# Fitting an antibody to a biotin carrier protein

A methionine on a loop of the target lies where both chains of the starting antibody can reach it. Nearby are more methionines and a polar loop rich in serine and aspartate. The target is the biotin carboxyl carrier protein subunit of acetyl-CoA carboxylase from Bacillales, and the binder is an antibody Fv.

Target sequence: MENLTAMMAGSVWKCLVSVGDEISSDQDYVILESMKMEIPHTAPYKCKVVNVFVNEGDFVNEGDSLIQVEKLG

Starting design: VH: QVQLVQSGAEVKKPGASVKVSCKASGYTFTDYGIHWVRQAPGQGLEWMGRINPLNGIAKYAPRLQDRVTMTRDTSTSTVYMELSSLRSEDTAVYYCARKSPDDETSLSGMAYWGQGTTVTVSS VL: DVVMTQSPLSLPVTLGQPASISCKSSQSLLDSLGDNSLNWFQQRPGQSPRRLIYKASNLDSGVPDRFSGSGSGTDFTLKISRVEAEDVGVYYCMQSLFSPPTFGQGTRLEIK

Here is the predicted structure of the unmutated complex.
């Protein structure tokens, strides 16, 4: 299991996944807004979402956990 | 191995639509997102969008979002890009692309490319 | 959108000589993990693009080591230590930190 974290501080503009979802490599799971720009956070590998730690509108700091995943395949 | 094979060249009139296909083989189709990028004659590259083949959710470049639709058919391992209300400036080569399995360090990796599909829009 | 500016736009080079291409971003591409989401692509005449470099300085698998990338933040450079005939083509930088991903306008490398 692995936590996927924020690349920079920002607001959670979109949360695109729920617990139990399977997501592919390169799939967006969270989009942060910072400096008036979108910063998509994408899955590095095919995985299953085990936990979601954020809601849309939340502020996160760099390095904060966004979701927890279990690598598939 | 990994292949992305695109549909053939298209000639369209302004105002029409075009639908380009990209058939994937050599890997598990739903494991990787597919990007679309176009290149007008003698010009650079423009990212059009990305589709998640597992759930069919797409993200589009803001400049094109009103005219582009991306879909997929998991039974044939094929993604589609449809561009509507065509204009002469949409004349371009259209590419589909996917990242390398060994490249987990790129957020928008485009390592494997289709052969390209020429779309010509002329009156 | 993040603007990527390449220079030069045309680069005639003598075989065996070095080449250097600059790419500048309108926003910093450096993230909190110390990575720069900057990619370099090569497009040979009549071919699809091929990625050479990711995260500013990492060579993609199978790319000759005469290619190297450097830079951080907003300023990036692609270098070819000794240009070969097969290196003819157009080179593009692309940022992949901000949506939408955006490309530089390209640098055409040719043998003079």
């Amino acid at each position: 299991m692995e936590n996927l974290t924020a690349m920079m501080a920002g607001s959670v503009w979109k949360c695109l996944v729920s617990v139990g979802d399977e997501i592919s490599s390169d799939q967006d799971y969270v989009i942060l807004e910072s400096m008036k720009m979108e910063i998509p956070h994408t899955a590095p590998y095919k995985c299953k979402v085990v936990n979601v730690f954020v809601n849309e509108g939340d502020f996160v700091n760099e390095g904060d956990s966004l979701i927890q995943v279990e690598k598939l395949g | 191995q990994v292949q992305l094979v695109q549909s053939g060249a298209e000639v369209k009139k302004p105002g029409a639509s075009v639908k380009v296909s990209c058939k994937a083989s050599g890997y598990t189709f739903t494991d990787y997102g597919i990007h679309w990028v176009r290149q007008a004659p003698g010009q650079g590259l423009e990212w059009m969008g990305r589709i998640n083949p597992l759930n069919g959710i797409a993200k589009y470049a803001p400049r094109l979002q009103d005219r582009v639709t991306m879909t997929r058919d998991t039974s044939t391992s094929t993604v589609y890009m449809e561009l509507s209300s065509l204009r002469s400036e949409d004349t371009a080569v259209y590419y589909c692309a996917r990242k390398s399995p060994d490249d987990e360090t790129s957020l928008s990796g485009m390592a494997y490319w289709g052969q390209g599909t020429t779309v010509t829009v002329s009156s | 959108d993040v603007v990527m500016t390449q220079s030069p736009l045309s680069l005639p080079v003598t075989l065996g000589q070095p080449a250097s291409i600059s790419c500048k971003s309108s926003q910093s591409l450096l993230d909190s993990l110390g990575d720069n989401s900057l990619n370099w692509f090569q497009q040979r005449p009549g071919q699809s693009p091929r990625r050479l470099i990711y995260k500013a300085s990492n060579l993609d698998s199978g790319v000759p080591d005469r290619f190297s990338g450097s830079g951080s933040g907003t300023d990036f450079t692609l270098k070819i230590s000794r240009v070969e005939a097969e290196d003819v083509g157009v080179y593009y930088c692309m940022q992949s930190l901000f949506s939408p991903p955006t490309f530089g306008q390209g640098t055409r490398l040719e043998i003079k």

Nothing here has been assayed: all structures and effects on binding are a model's predictions. HC and LC mark the antibody's heavy and light chains, and residues without either prefix belong to the target. Numbering is sequential along each chain. Each variant is built on the best design so far, the incumbent, and compared with it.

## The loops around Met7 and Ser25

What does LC Ser32Leu do to a CDR-L1 serine that hydrogen-bonds to the backbone of Met7 and rests against Met7 and Glu62?

Predicted affinity decreases, and the starting design stays. The variant cannot be placed reliably on the target, so its contacts are unknown. Leucine may be too bulky for a spot where two backbones meet.

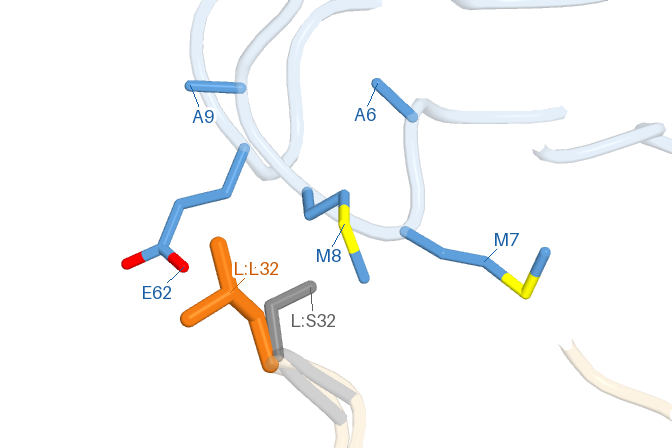
LC Ser32Leu laid onto the earlier pose near Met7 and Glu62, with the old side chain gray, the new one orange and target residues blue. Here and below, any dashes link polar atoms that lie close in one sampled model; the text goes by what most predictions agree on, which may be fewer bonds.

How does HC Asn52Asp fare in CDR-H2, where the asparagine hydrogen-bonds to Ser24 and Gln27?

It is computed to be favorable and is carried forward. The aspartate keeps the bond to Ser24 and still lies against Gln27, which now hydrogen-bonds to HC Asn55. A carboxylate may accept the serine's hydrogen bond more strongly than an amide does, with little change of shape.

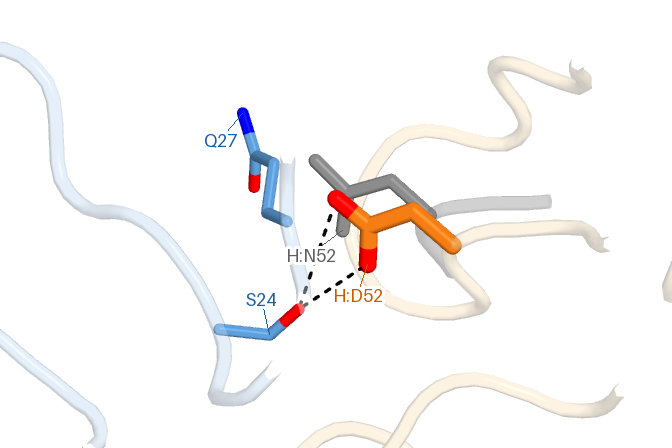
HC Asn52Asp beside Ser24 and Gln27.

HC Asp31, in CDR-H1, forms a backbone hydrogen bond with Ser25 and a salt bridge with Lys46. What comes of HC Asp31Ser?

The variant is a poorer predicted binder and is set aside. No dependable pose emerges, but serine cannot supply a negative charge, so losing the pairing with Lys46 is a plausible cause.

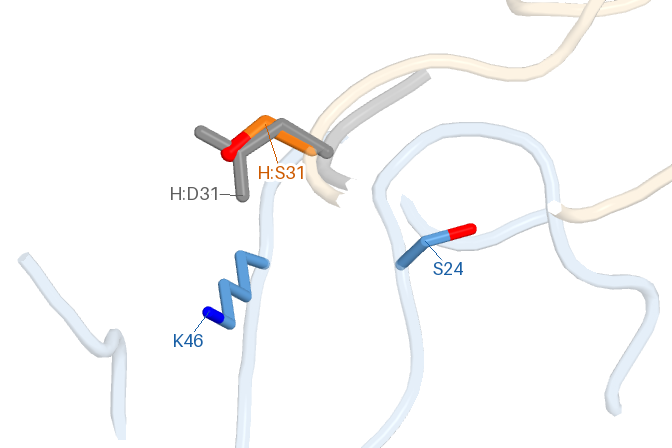
HC Asp31Ser with Ser24 and Lys46.

What about HC Asp52Asn + LC Ser32Trp, which alters both the contact with Ser24 and Gln27 and the serine bonded to the backbones of Ala6 and Met7?

The pair is inferior by the score, and its position on the target is uncertain. It undoes a favorable replacement and again puts bulk at LC position 32, so either change, or both, could be responsible.

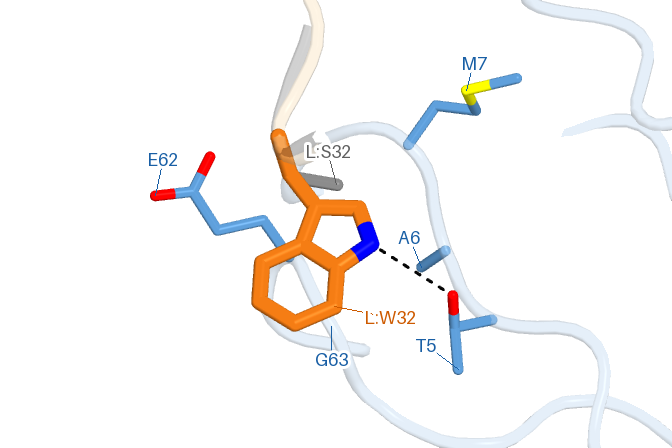
LC Ser32Trp near Ala6, Met7 and Glu62.

## The surroundings of Asp26

HC Thr105, in CDR-H3, only grazes Asp26. Does HC Thr105Ser make a difference?

Predicted affinity increases, and this variant becomes the incumbent. The serine has no lasting contact with the target, so contacts do not explain the gain. Removing threonine's branch may let the loop settle more easily.

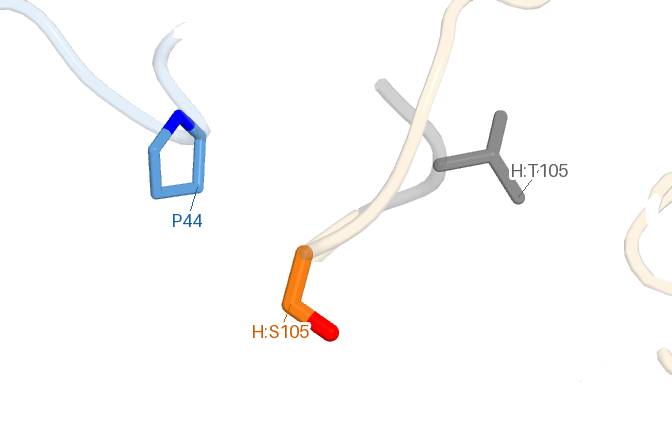
HC Thr105Ser near Pro44, with the old binder laid onto the new pose.

What follows from HC Gly33Leu + HC Asn55Phe, given that the glycine lightly brushes Ser25 and Asp26 and the asparagine just reaches Gln27?

Predicted affinity decreases sharply, and the model finds no convincing arrangement of the complex. Two large hydrophobic side chains probably crowd this polar loop, though their effects cannot be separated.

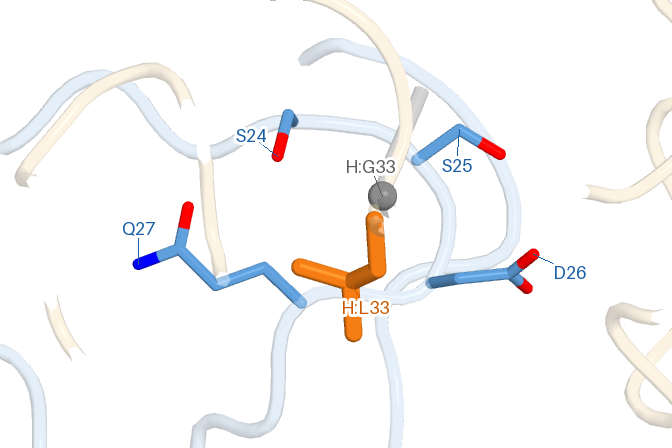
HC Gly33Leu beside the target stretch from Ser24 to Gln27.

## The hydrophobic contacts and the polar loop between them

LC Gln27 leans on Met37. How does LC Gln27Trp compare?

It is computed to be unfavorable. Tryptophan reaches both Met35 and Met37, but across the interface HC Asp31 loses its backbone bond to Ser25, HC Asp52 its packing with Gln27, and HC Leu54 its contact with Ile23. The large ring may shift the whole Fv at the heavy chain's expense.

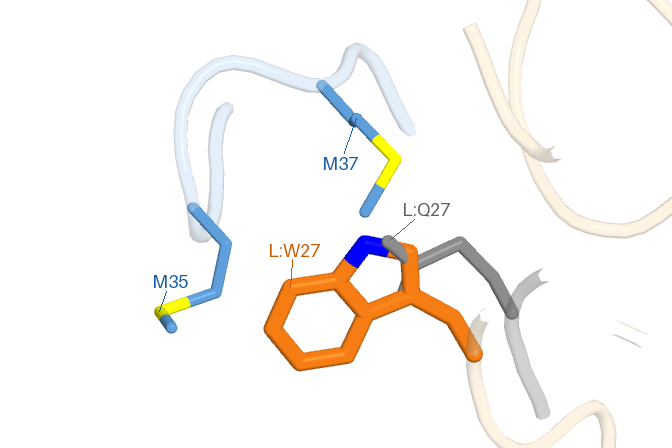
LC Gln27Trp with Met35 and Met37.

What is the effect of HC Leu54Val, at a CDR-H2 position that sits against Ile23 and Ser24?

The result is a much poorer predicted binder. Valine still touches Ser24 but no longer meets Ile23. Both side chains are hydrophobic, which suggests that leucine's extra reach is what matters.

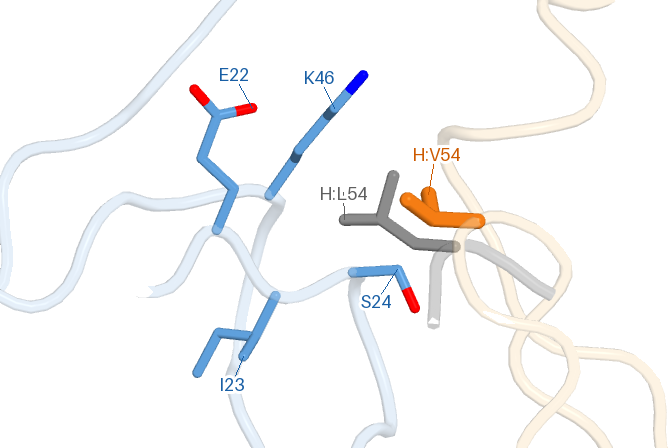
HC Leu54Val among Glu22, Ile23, Ser24 and Lys46.

How does HC Gly33Ser behave, placing a small side chain where glycine skims Ser25 and Asp26?

It is inferior by the score, so glycine stays. The serine presses against Asp26, yet the added contact brings no benefit. The position may have little spare room, or may need a backbone shape that glycine adopts most easily.

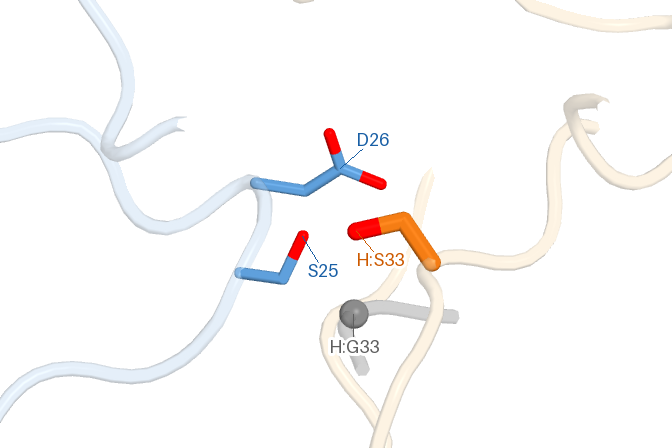
HC Gly33Ser next to Ser25 and Asp26.

In the incumbent, LC Gln27 touches Met37 and LC Leu97, in CDR-L3, touches Met7. What happens with LC Gln27Met + LC Leu97Trp?

Predicted affinity decreases by a large margin. The new methionine meets Met35 instead of Met37, and the tryptophan spreads over Met7, Met8 and Ile39. CDR-H2 gains contacts with Ser24 and Lys46, but LC Val2 leaves Met37 and LC Ser32 loses its bond to Ala6. Extra bulk may disturb how the light chain sits, although neither replacement can be blamed alone.

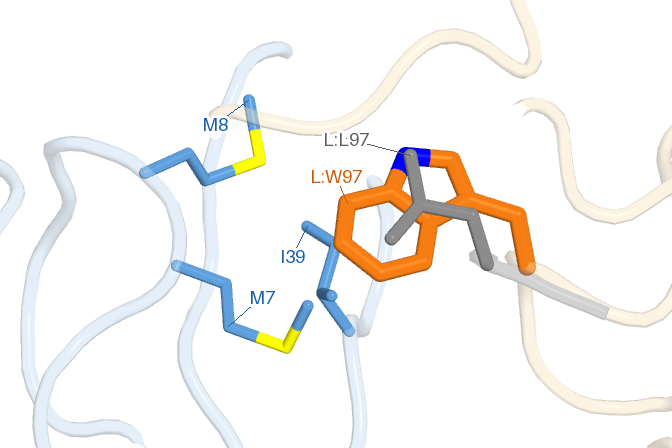
LC Leu97Trp with Met7, Met8 and Ile39.

## CDR-H3 and its neighbors

HC Lys99 hydrogen-bonds to Ser25 and forms a salt bridge with Asp26. What does HC Lys99Glu bring?

It is computed to be strongly unfavorable, and no trustworthy pose is found. The likely reason is electrostatic, since a negative side chain would face Asp26, with Asp28 close by.

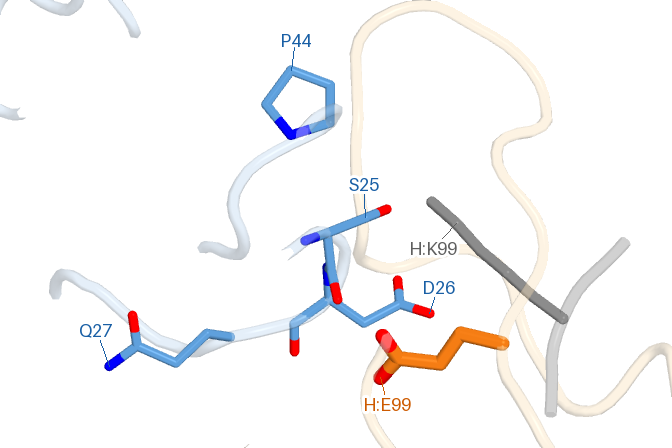
HC Lys99Glu laid onto the earlier pose near Ser25, Asp26, Gln27 and Pro44.

HC Ser106 makes only glancing contact with Asp26 and Thr42, while LC Asp31 rests on Met7. How does HC Ser106Gln + LC Asp31Tyr fare?

This variant is a far better predicted binder, and both replacements are carried forward. The glutamine hydrogen-bonds to the backbone of Thr5 and to Tyr29, lies against that tyrosine, and bonds to Thr42 through its own backbone. LC Tyr31 stays on Met7. Elsewhere, HC Thr30 gains a bond to Lys46 and HC His35 one to Asp26, while a few contacts lapse, including the bond from HC Lys99 to Ser25.

Glutamine's length plausibly brings it to partners that serine cannot reach, and an aromatic ring may suit methionine better than a carboxylate does. This variant alone cannot divide the credit.

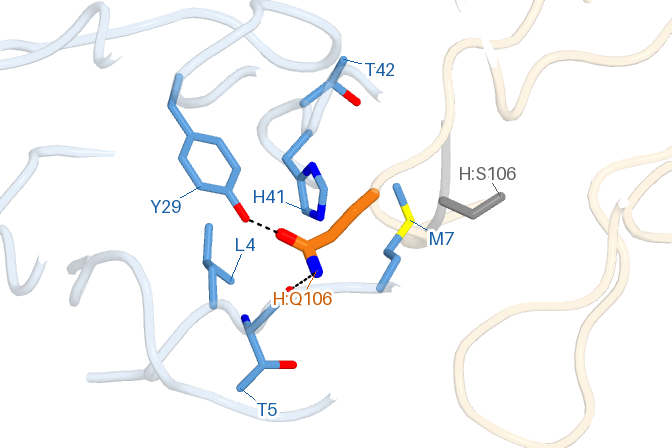
HC Ser106Gln among Thr5, Met7, Tyr29 and Thr42.

Does HC Asp103Asn matter, when the aspartate has no persistent partner on the target?

Predicted affinity decreases, and the aspartate is retained. Asparagine finds no partner either, leaving the result unexplained by contacts. An effect on loop shape or longer-range charge is possible.

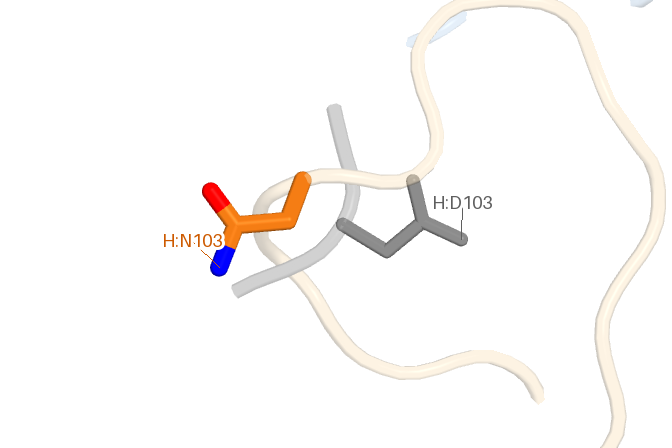
HC Asp103Asn, with no target residue near enough to draw.

What does HC Gln106Thr do at the position now linked to Thr5, Tyr29 and Thr42?

The variant is far inferior by the score. Threonine keeps none of those links, and the return of the bond between HC Lys99 and Ser25 does not compensate. Because LC Tyr31 is still present, the comparison shows that the glutamine matters in its own right, probably through its long polar side chain.

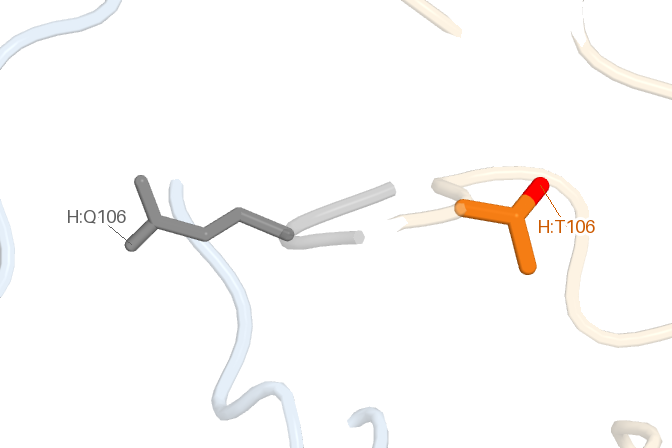
HC Gln106Thr, with the old binder laid onto the new pose and no target residue close enough to show.

## The stretch from Ser24 to Asp28

HC Asp52 now hydrogen-bonds to both the side chain and backbone of Ser24 and lies against Gln27. What happens with HC Asp52Asn on its own?

Predicted affinity decreases steeply. Asparagine bonds to Ser24 and Gln27, but the link to the Ser24 backbone goes, and HC Thr30 and HC Leu54 both lose Lys46. This agrees with the earlier gain from aspartate and suggests that it helps position the neighboring loops.

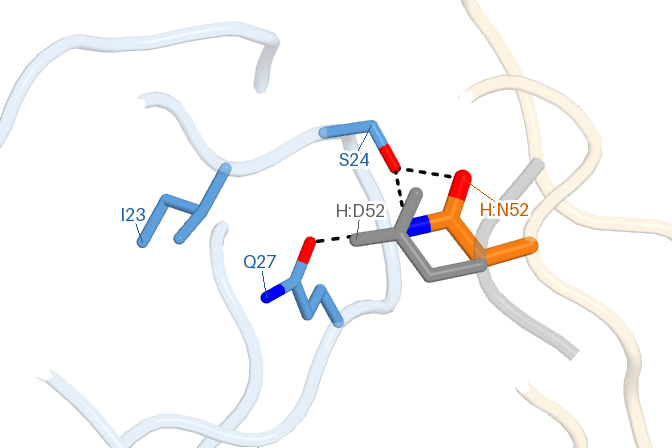
HC Asp52Asn with Ile23, Ser24 and Gln27.

In the incumbent, HC Gly33 shares a backbone hydrogen bond with Ser25. How does HC Gly33Lys turn out?

It is a much poorer predicted binder. Lysine forms salt bridges with Asp26 and Asp28, but the bond to Ser25 disappears, HC His35 loses Asp26, and HC Thr30 and HC Asp31 lose their bonds to Lys46. Every variant with a side chain here has fallen behind, which suggests that close backbone fit outweighs complementary charge.

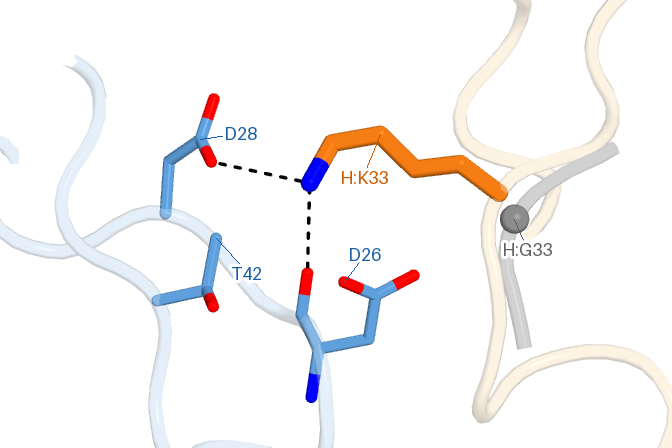
HC Gly33Lys near Asp26, Asp28 and Thr42, with the old binder laid onto the new pose.

What comes of LC Ser37Ala, at a CDR-L1 position with no regular target contact?

It is superior by the score and is kept. Alanine does not engage the target either, but the backbone of HC Gly109 gains a hydrogen bond to Asp26, while HC Asp52 loses its packing against Ser24. The benefit is presumably indirect, perhaps through the seating of CDR-H3.

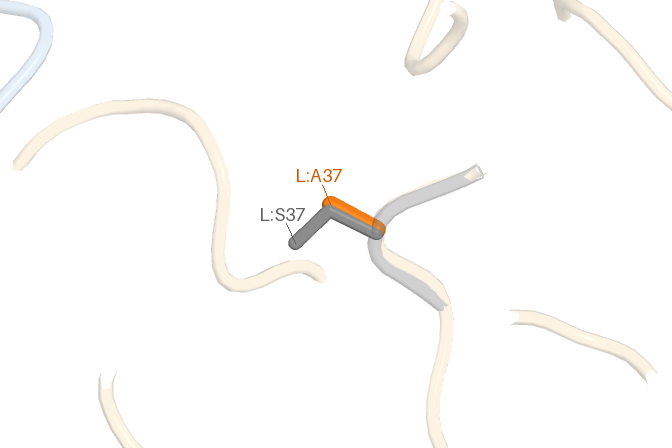
LC Ser37Ala, with no target residue within drawing range.

## The whole interface

The best design overall carries HC Asn52Asp + HC Thr105Ser + HC Ser106Gln + LC Asp31Tyr + LC Ser37Ala. It is a far better predicted binder than the start, and its interface is modelled with confidence.

Final design: VH: QVQLVQSGAEVKKPGASVKVSCKASGYTFTDYGIHWVRQAPGQGLEWMGRIDPLNGIAKYAPRLQDRVTMTRDTSTSTVYMELSSLRSEDTAVYYCARKSPDDESQLSGMAYWGQGTTVTVSS VL: DVVMTQSPLSLPVTLGQPASISCKSSQSLLYSLGDNALNWFQQRPGQSPRRLIYKASNLDSGVPDRFSGSGSGTDFTLKISRVEAEDVGVYYCMQSLFSPPTFGQGTRLEIK

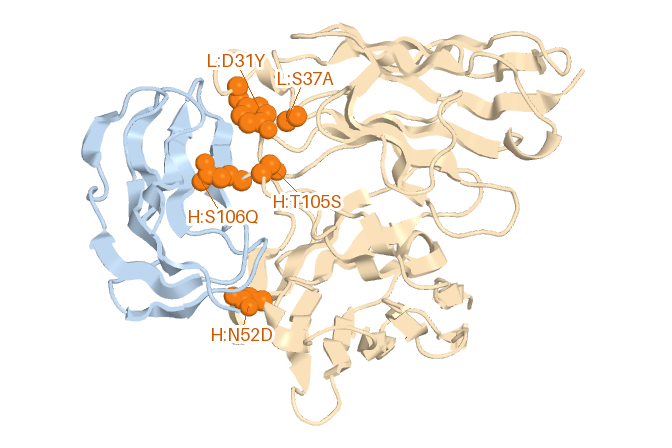
The final complex, with the target pale blue, the binder pale orange and side chains that differ from the start as orange spheres.

The predictions favor a heavy chain that fits closely around Ser24 to Asp28. That means glycine at HC 33, aspartate at HC 52 for Ser24, and lysine at HC 99 beside Asp26. At the edges, they favor an acid at HC 31 for Lys46, leucine's reach at HC 54 for Ile23, and glutamine at HC 106 to connect Thr5, Tyr29 and Thr42. Away from direct contact, HC Asp103, HC Ser105 and LC Ala37 are preferred for less certain reasons.

On the methionine-rich side, the favored light chain keeps a small serine at LC 32 against the Met7 backbone, with LC Gln27 on Met37 and LC Leu97 on Met8. LC Tyr31 and LC Phe98 also cover methionines, though neither is tested alone.

The predictions argue against added bulk at LC 27, LC 32 or HC 33, shorter side chains at HC 54 or HC 106, and a negative charge at HC 99. On this target, a new local contact is expected to help only if the rest of the interface stays well seated.